The starting design is an 80-residue minibinder that lays its first strand alongside a strand of the ribosomal protein S18 acetylase RimI from Bacillales, and rests its first helix against a neighbouring target helix.

Target sequence: MNTSLTLRIRRASFEDIGELVELRKILLSRGEGHYVSRSAEEDLAWQTEYRNWLRANLKGNDRILVAAASLDDEEKLSACAIGIIDDRAPMKGCLNGKVGWIQTVVVHPDKRRQGLGEGIMNYVLSWFRANEVGKVTLQTTPAAKRLYENLGFSESGEDLLIKEF

Starting design: DDDDDEIRLIIVDIDEDDLPQFISNISEKYNVDLPVPKPYENEDGERVVDVTFKAKQPRTDEDGEETEFPVRYLFVIRLR

Binder residues Ile7, Leu9, Ile11 and Asp13 form a ladder of backbone hydrogen bonds with target Thr3, Leu5, Leu7 and Ile9. On the binder helix, Phe22 lies against target Tyr123 and Ser126, while Glu28 and Lys29 form salt bridges with target Arg129 and Glu118, respectively. All structures and effects described here are model predictions, untested by experiment.

The first candidate carries I10M, in the pairing strand, where Ile10 rests on target Leu7. The call for this substitution is that predicted binding is up. Met10 keeps the same partner, and binder Ile11 gains contact with target Thr6. The flexible, unbranched methionine may settle more easily against the leucine. I10M is carried forward in the running best.

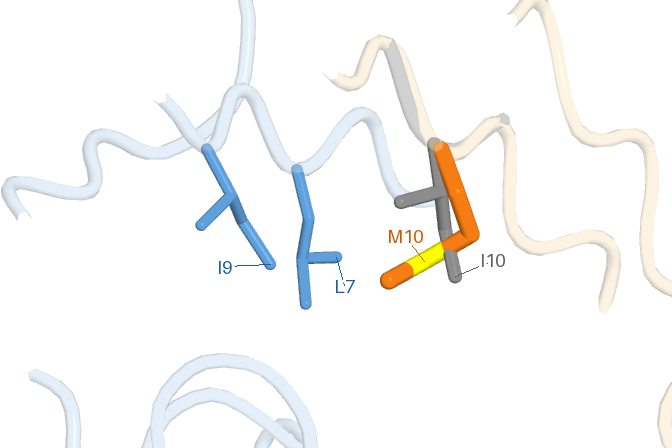
I10M beside target Leu7 and Ile9, with the old side chain gray, the new one orange and target residues blue. The close-ups each come from a single predicted structure, whose polar contacts are dashed; only those that persist from model to model count as bonds in the text.

I7A shortens a strand residue whose backbone bonds to target Thr3 and Leu5. With it present, the binder's hold is expected to loosen. No reliable bound arrangement emerges. Alanine can make the same backbone bonds but favors strands less than isoleucine does, so this end of the ladder may fray.

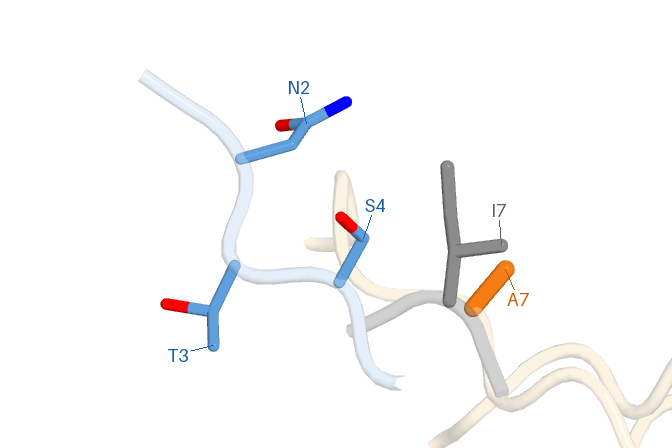
I7A, laid onto the earlier design's pose, near target Asn2, Thr3 and Ser4.

D5N and E28H together alter loop residue Asp5, which grazes target Asn2 and Thr3, and helix residue Glu28, which pairs with target Arg129. What happens to predicted binding is that it goes down. The binder's placement becomes uncertain, and this candidate alone cannot show which substitution is responsible.

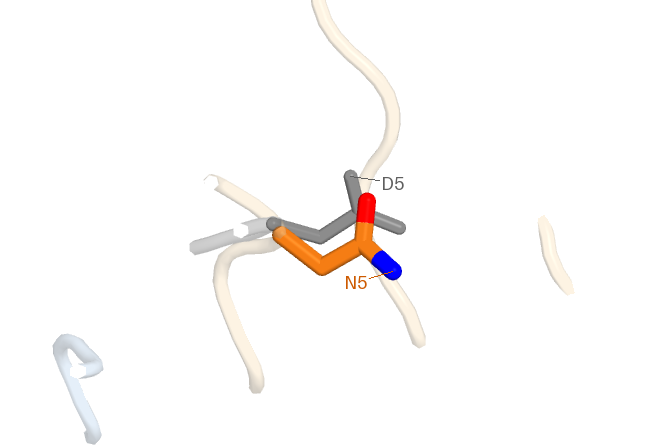
D5N, with no target residue close enough to be drawn.

Q21K and Q57R add positive charge at helix residue Gln21, which lies on target Ala130, and third-strand Gln57, which just reaches target Glu118. This candidate is predicted to bind about as strongly as the running best, and neither substitution is kept. Arg57 forms a salt bridge with Glu118, and binder Arg8 bonds to the backbone of target Gln114. Lys21 stays on Ala130 but sits near target Arg129, so repulsion may cancel the gains.

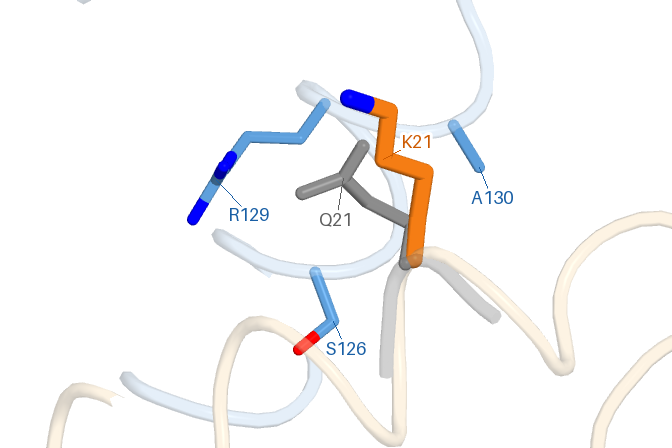
Q21K near target Ser126, Arg129 and Ala130.

D5N next appears alone, removing the charge that skims target Asn2 and Thr3. The modelled association seems to hold, and the running best stands. Asn5 makes a backbone hydrogen bond with Thr3, to no evident benefit. The earlier loss therefore probably came from E28H or from the combination.

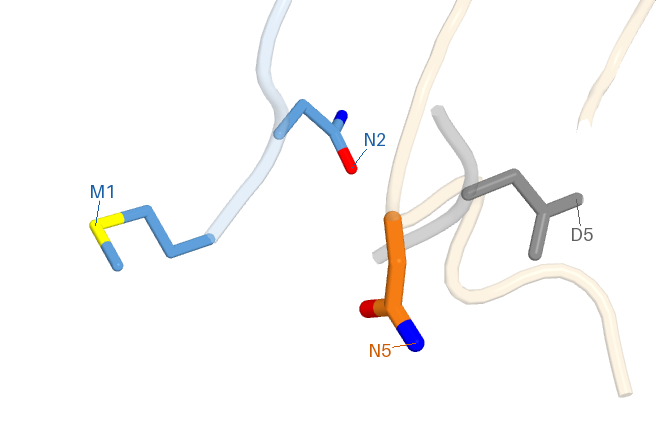
D5N near target Met1 and Asn2.

T60W enlarges a third-strand residue in glancing contact with target Arg113. Predicted affinity turns out higher, and T60W joins I10M in the running best. Tryptophan can stack against arginine, but Trp60 also only brushes Arg113, so the contacts do not explain the gain.

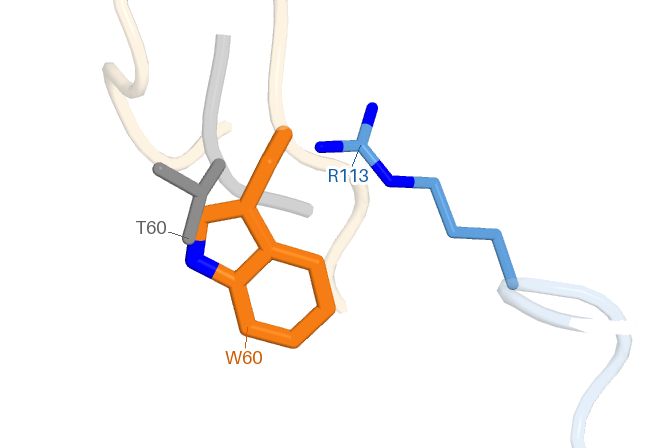
T60W beside target Arg113.

R8F and N25D come together. Binder Arg8, in the pairing strand, lightly touches target Leu5, Gln114, Gly115 and Glu118, while helix residue Asn25 rests on and hydrogen-bonds to target Ser126. The call is that predicted binding is sharply down. Yet Phe8 contacts target Leu5, Leu7 and Gly115, and Asp25 keeps Ser126 while adding a salt bridge to target Arg129. Binder Pro58, Trp60 and Glu66 also reach target Glu118, Leu147 and Asn150, respectively. These added contacts leave the loss unexplained.

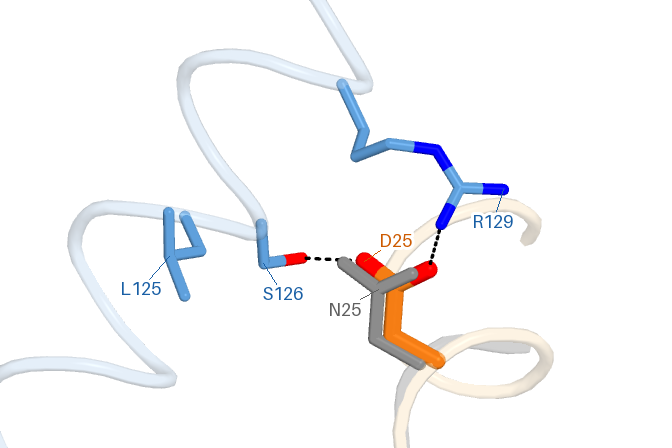
N25D near target Leu125, Ser126 and Arg129.

R8S trims the same arginine, with its light contacts around target Leu5 and Gln114. With serine there, the binder's hold is expected to loosen greatly. The model finds no dependable placement. Arg8 seems to matter more than its contacts suggest, perhaps through its reach and charge near target Glu118.

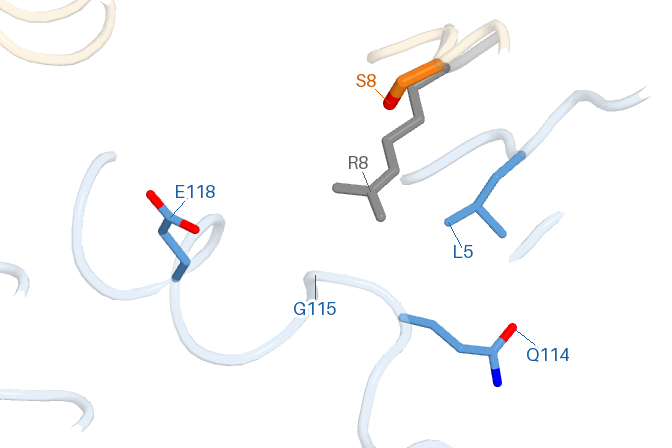
R8S near target Leu5, Gln114, Gly115 and Glu118.

F22K and N25Y change helix residues that both lie against target Ser126, with Asn25 also hydrogen-bonding to it. Predicted binding goes down steeply, and no clear complex forms in the model. A charge in place of the aromatic ring, or a bulky ring in place of the small amide, could each disturb the meeting of the helices.

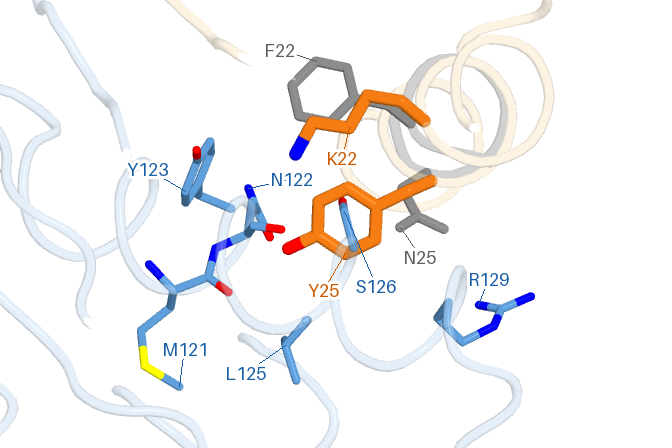
N25Y and F22K, laid onto the earlier design's pose, near target Asn122, Tyr123, Ser126 and Arg129.

D18F puts an aromatic ring at a loop position resting on target Ala130. This candidate is computed to bind about as strongly as the running best, which stays in place. Phe18 reaches target Trp127 as well as Ala130, and binder Asp15, Gln21 and Phe22 gain contacts with target Arg11, Arg129 and Tyr123, respectively. Binder Asn25 loses its packing against target Ser126, which may offset these additions.

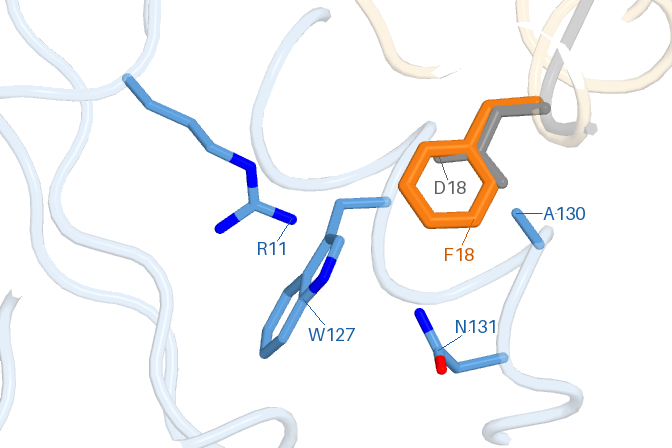
D18F near target Arg11, Trp127, Ala130 and Asn131.

R8K and I11D both fall in the pairing strand. Binder Arg8 skims target Leu5 and the region around Gln114, while Ile11 lies against target Thr6 and Arg8 and bonds to the backbone of Leu7 and Ile9. The modelled association seems to deteriorate badly, leaving no trustworthy pose. Aspartate is a poor strand former and may break the ladder, though its effect cannot be separated from that of the lysine.

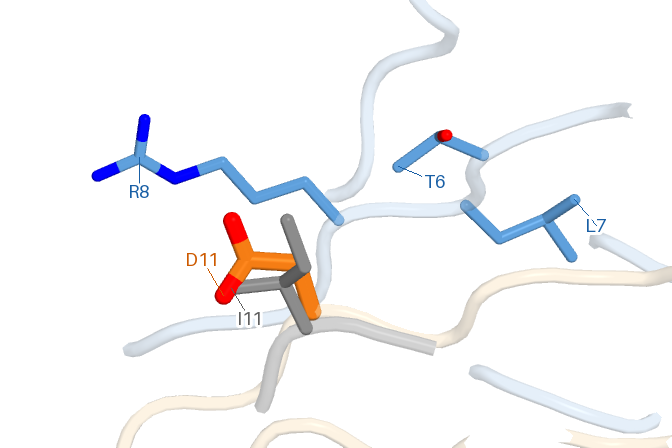
I11D beside target Thr6, Leu7 and Arg8.

D13V alters the end of the ladder, where Asp13 pairs with target Ile9, lies against Arg10 and makes a backbone hydrogen bond to Tyr123. Predicted affinity turns out far lower, and the bound geometry is unresolved. Valine suits strands, so the likelier cause is the loss of a small, negative side chain beside Arg10.

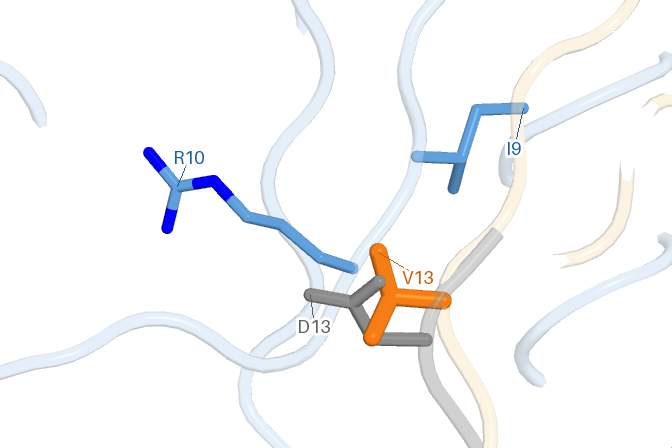
D13V beside target Ile9 and Arg10.

F22L replaces the ring that the binder helix sets against target Ser126. Here the call is that predicted binding is far down. The model cannot place the binder with assurance. Hydrophobicity alone seems insufficient, and the size or flat face of phenylalanine may be needed.

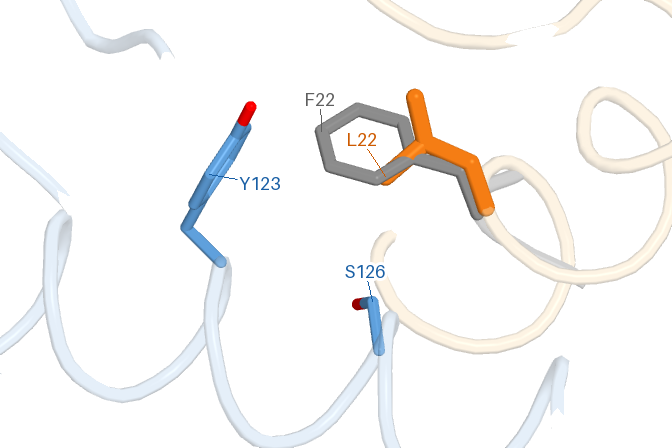
F22L, laid onto the earlier design's pose, near target Tyr123 and Ser126.

D5F changes the loop aspartate, which now only grazes target Thr3. With phenylalanine present, the binder's hold is expected to loosen severely. No settled pose results, and so faint an original contact does not explain why. Since asparagine is tolerated, this position may prefer a small polar residue.

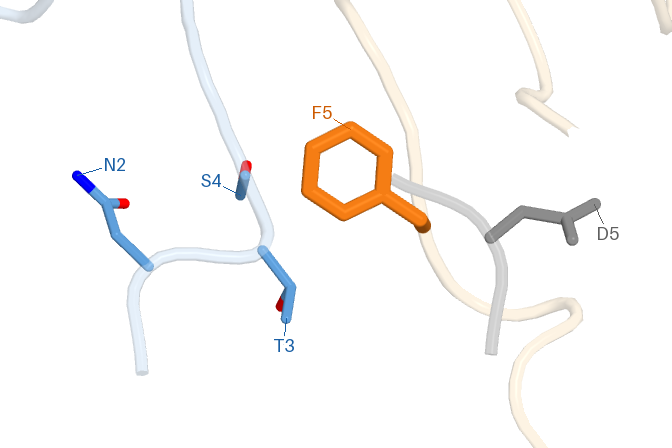
D5F, laid onto the earlier design's pose, near target Asn2, Thr3 and Ser4.

D13L offers a different side chain where binder Asp13 meets target Ile9, Arg10 and Tyr123. What happens to predicted binding is that it falls a long way, with no well-defined complex. Leucine and valine differ in shape but fare alike, which supports a role for the carboxylate near Arg10.

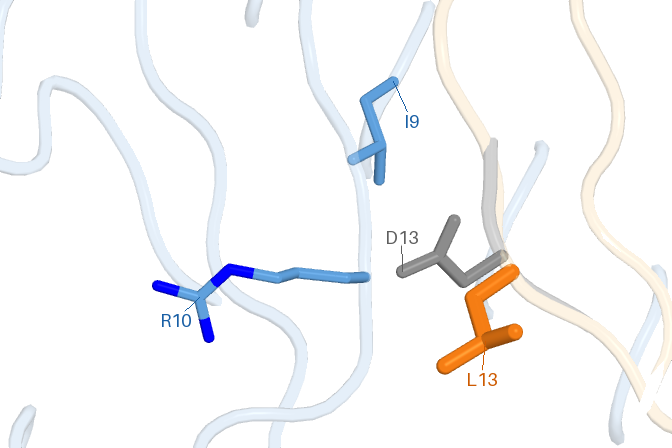
D13L beside target Ile9 and Arg10.

I14W and N25D change first-strand Ile14, which touches target Tyr123, and helix residue Asn25, which rests on and bonds to target Ser126. This candidate is predicted to bind much more strongly than the running best, and both substitutions are carried forward. Trp14 spreads across target Tyr123, Ser126 and Trp127. Asp25 keeps the hydrogen bond and adds a salt bridge to target Arg129, while binder Lys29 gains contact with target Asn122. Broader aromatic packing and charge pairing plausibly both help, but neither substitution is tried alone. Because Asp25 is accommodated here, the earlier loss with R8F and N25D more likely reflects R8F.

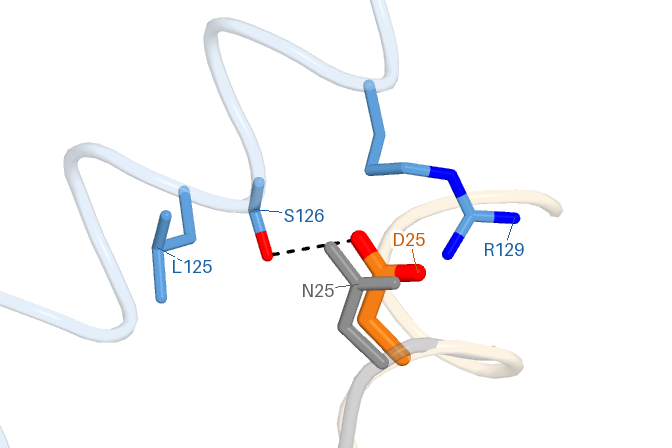
N25D beside target Leu125, Ser126 and Arg129.

E65N removes a charge from the binder's fourth strand, at a position with no lasting target contact. The modelled association seems to hold, and the substitution is not kept. Asn65 likewise finds no partner, which probably explains the indifference. Binder Arg8 loses its packing against target Leu5 at no apparent cost.

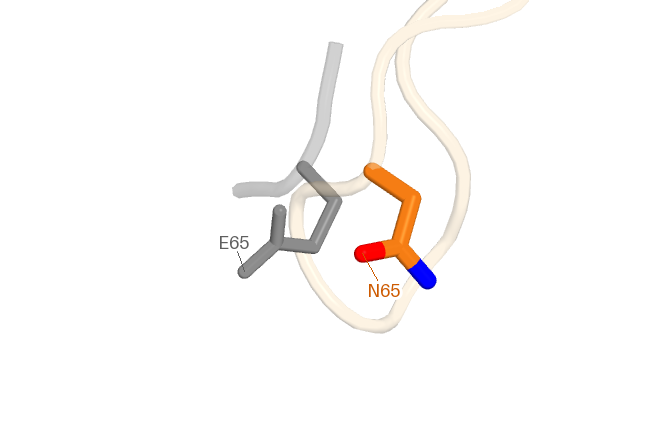
E65N, with no target residue near enough to be drawn.

E28I and Q57K alter binder Glu28, paired with target Arg129, and Gln57, at the edge of target Glu118. Predicted affinity turns out essentially unchanged, so the running best stands. Ile28 makes no steady contact, while Lys57 forms a salt bridge with Glu118. Binder Gln21 gains a hydrogen bond to the backbone of target Ser126, and binder Arg8 slips off target Leu5. One salt bridge may be replacing another, or Asp25 may make Glu28 dispensable.

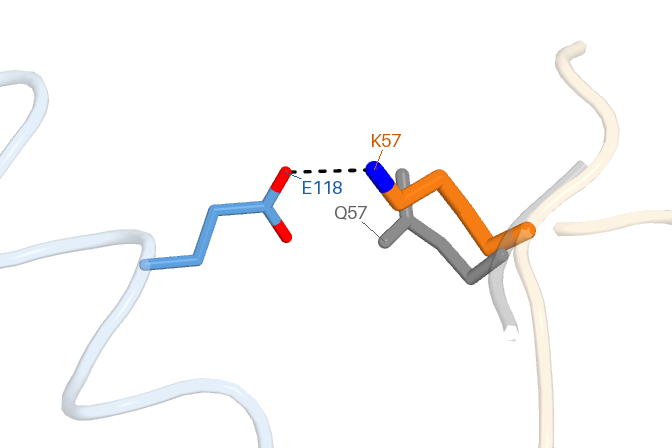
Q57K beside target Glu118.

The best design overall carries I10M, I14W, N25D and T60W. It is predicted to bind far better than the starting design, and its interface is modelled with confidence.

Final sequence: DDDDDEIRLMIVDWDEDDLPQFISDISEKYNVDLPVPKPYENEDGERVVDVTFKAKQPRWDEDGEETEFPVRYLFVIRLR

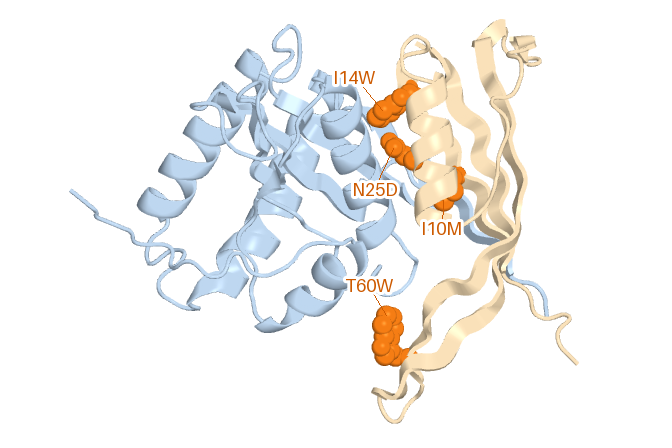
The final complex, with the target pale blue, the binder pale orange and side chains that differ from the start as orange spheres.

The predictions favor a binder that pairs a strand with target residues Thr3 to Ile9 and also covers the helix face from Glu118 to Ala130. Along the binder strand, they favor strand-forming isoleucines at positions 7 and 11, arginine at 8, methionine at 10 against target Leu7, and aspartate at 13 beside target Arg10. Against the target helix, they favor phenylalanine at 22 and the combination of tryptophan at 14, over Tyr123 and Trp127, with aspartate at 25, next to Ser126 and Arg129. Binder Lys29 supplies a countercharge for target Glu118, and tryptophan at 60 helps for reasons that remain unclear.

They disfavor shrinking binder Ile7 or Arg8, putting hydrophobic side chains at 5 or 13, and giving up the ring at 22. Aspartate at 11 is also suspect, though it appears only alongside another substitution. Extra contacts at positions 18 and 57 bring no net predicted gain in these candidates, so a longer list of contacts is not in itself a sign of a better design.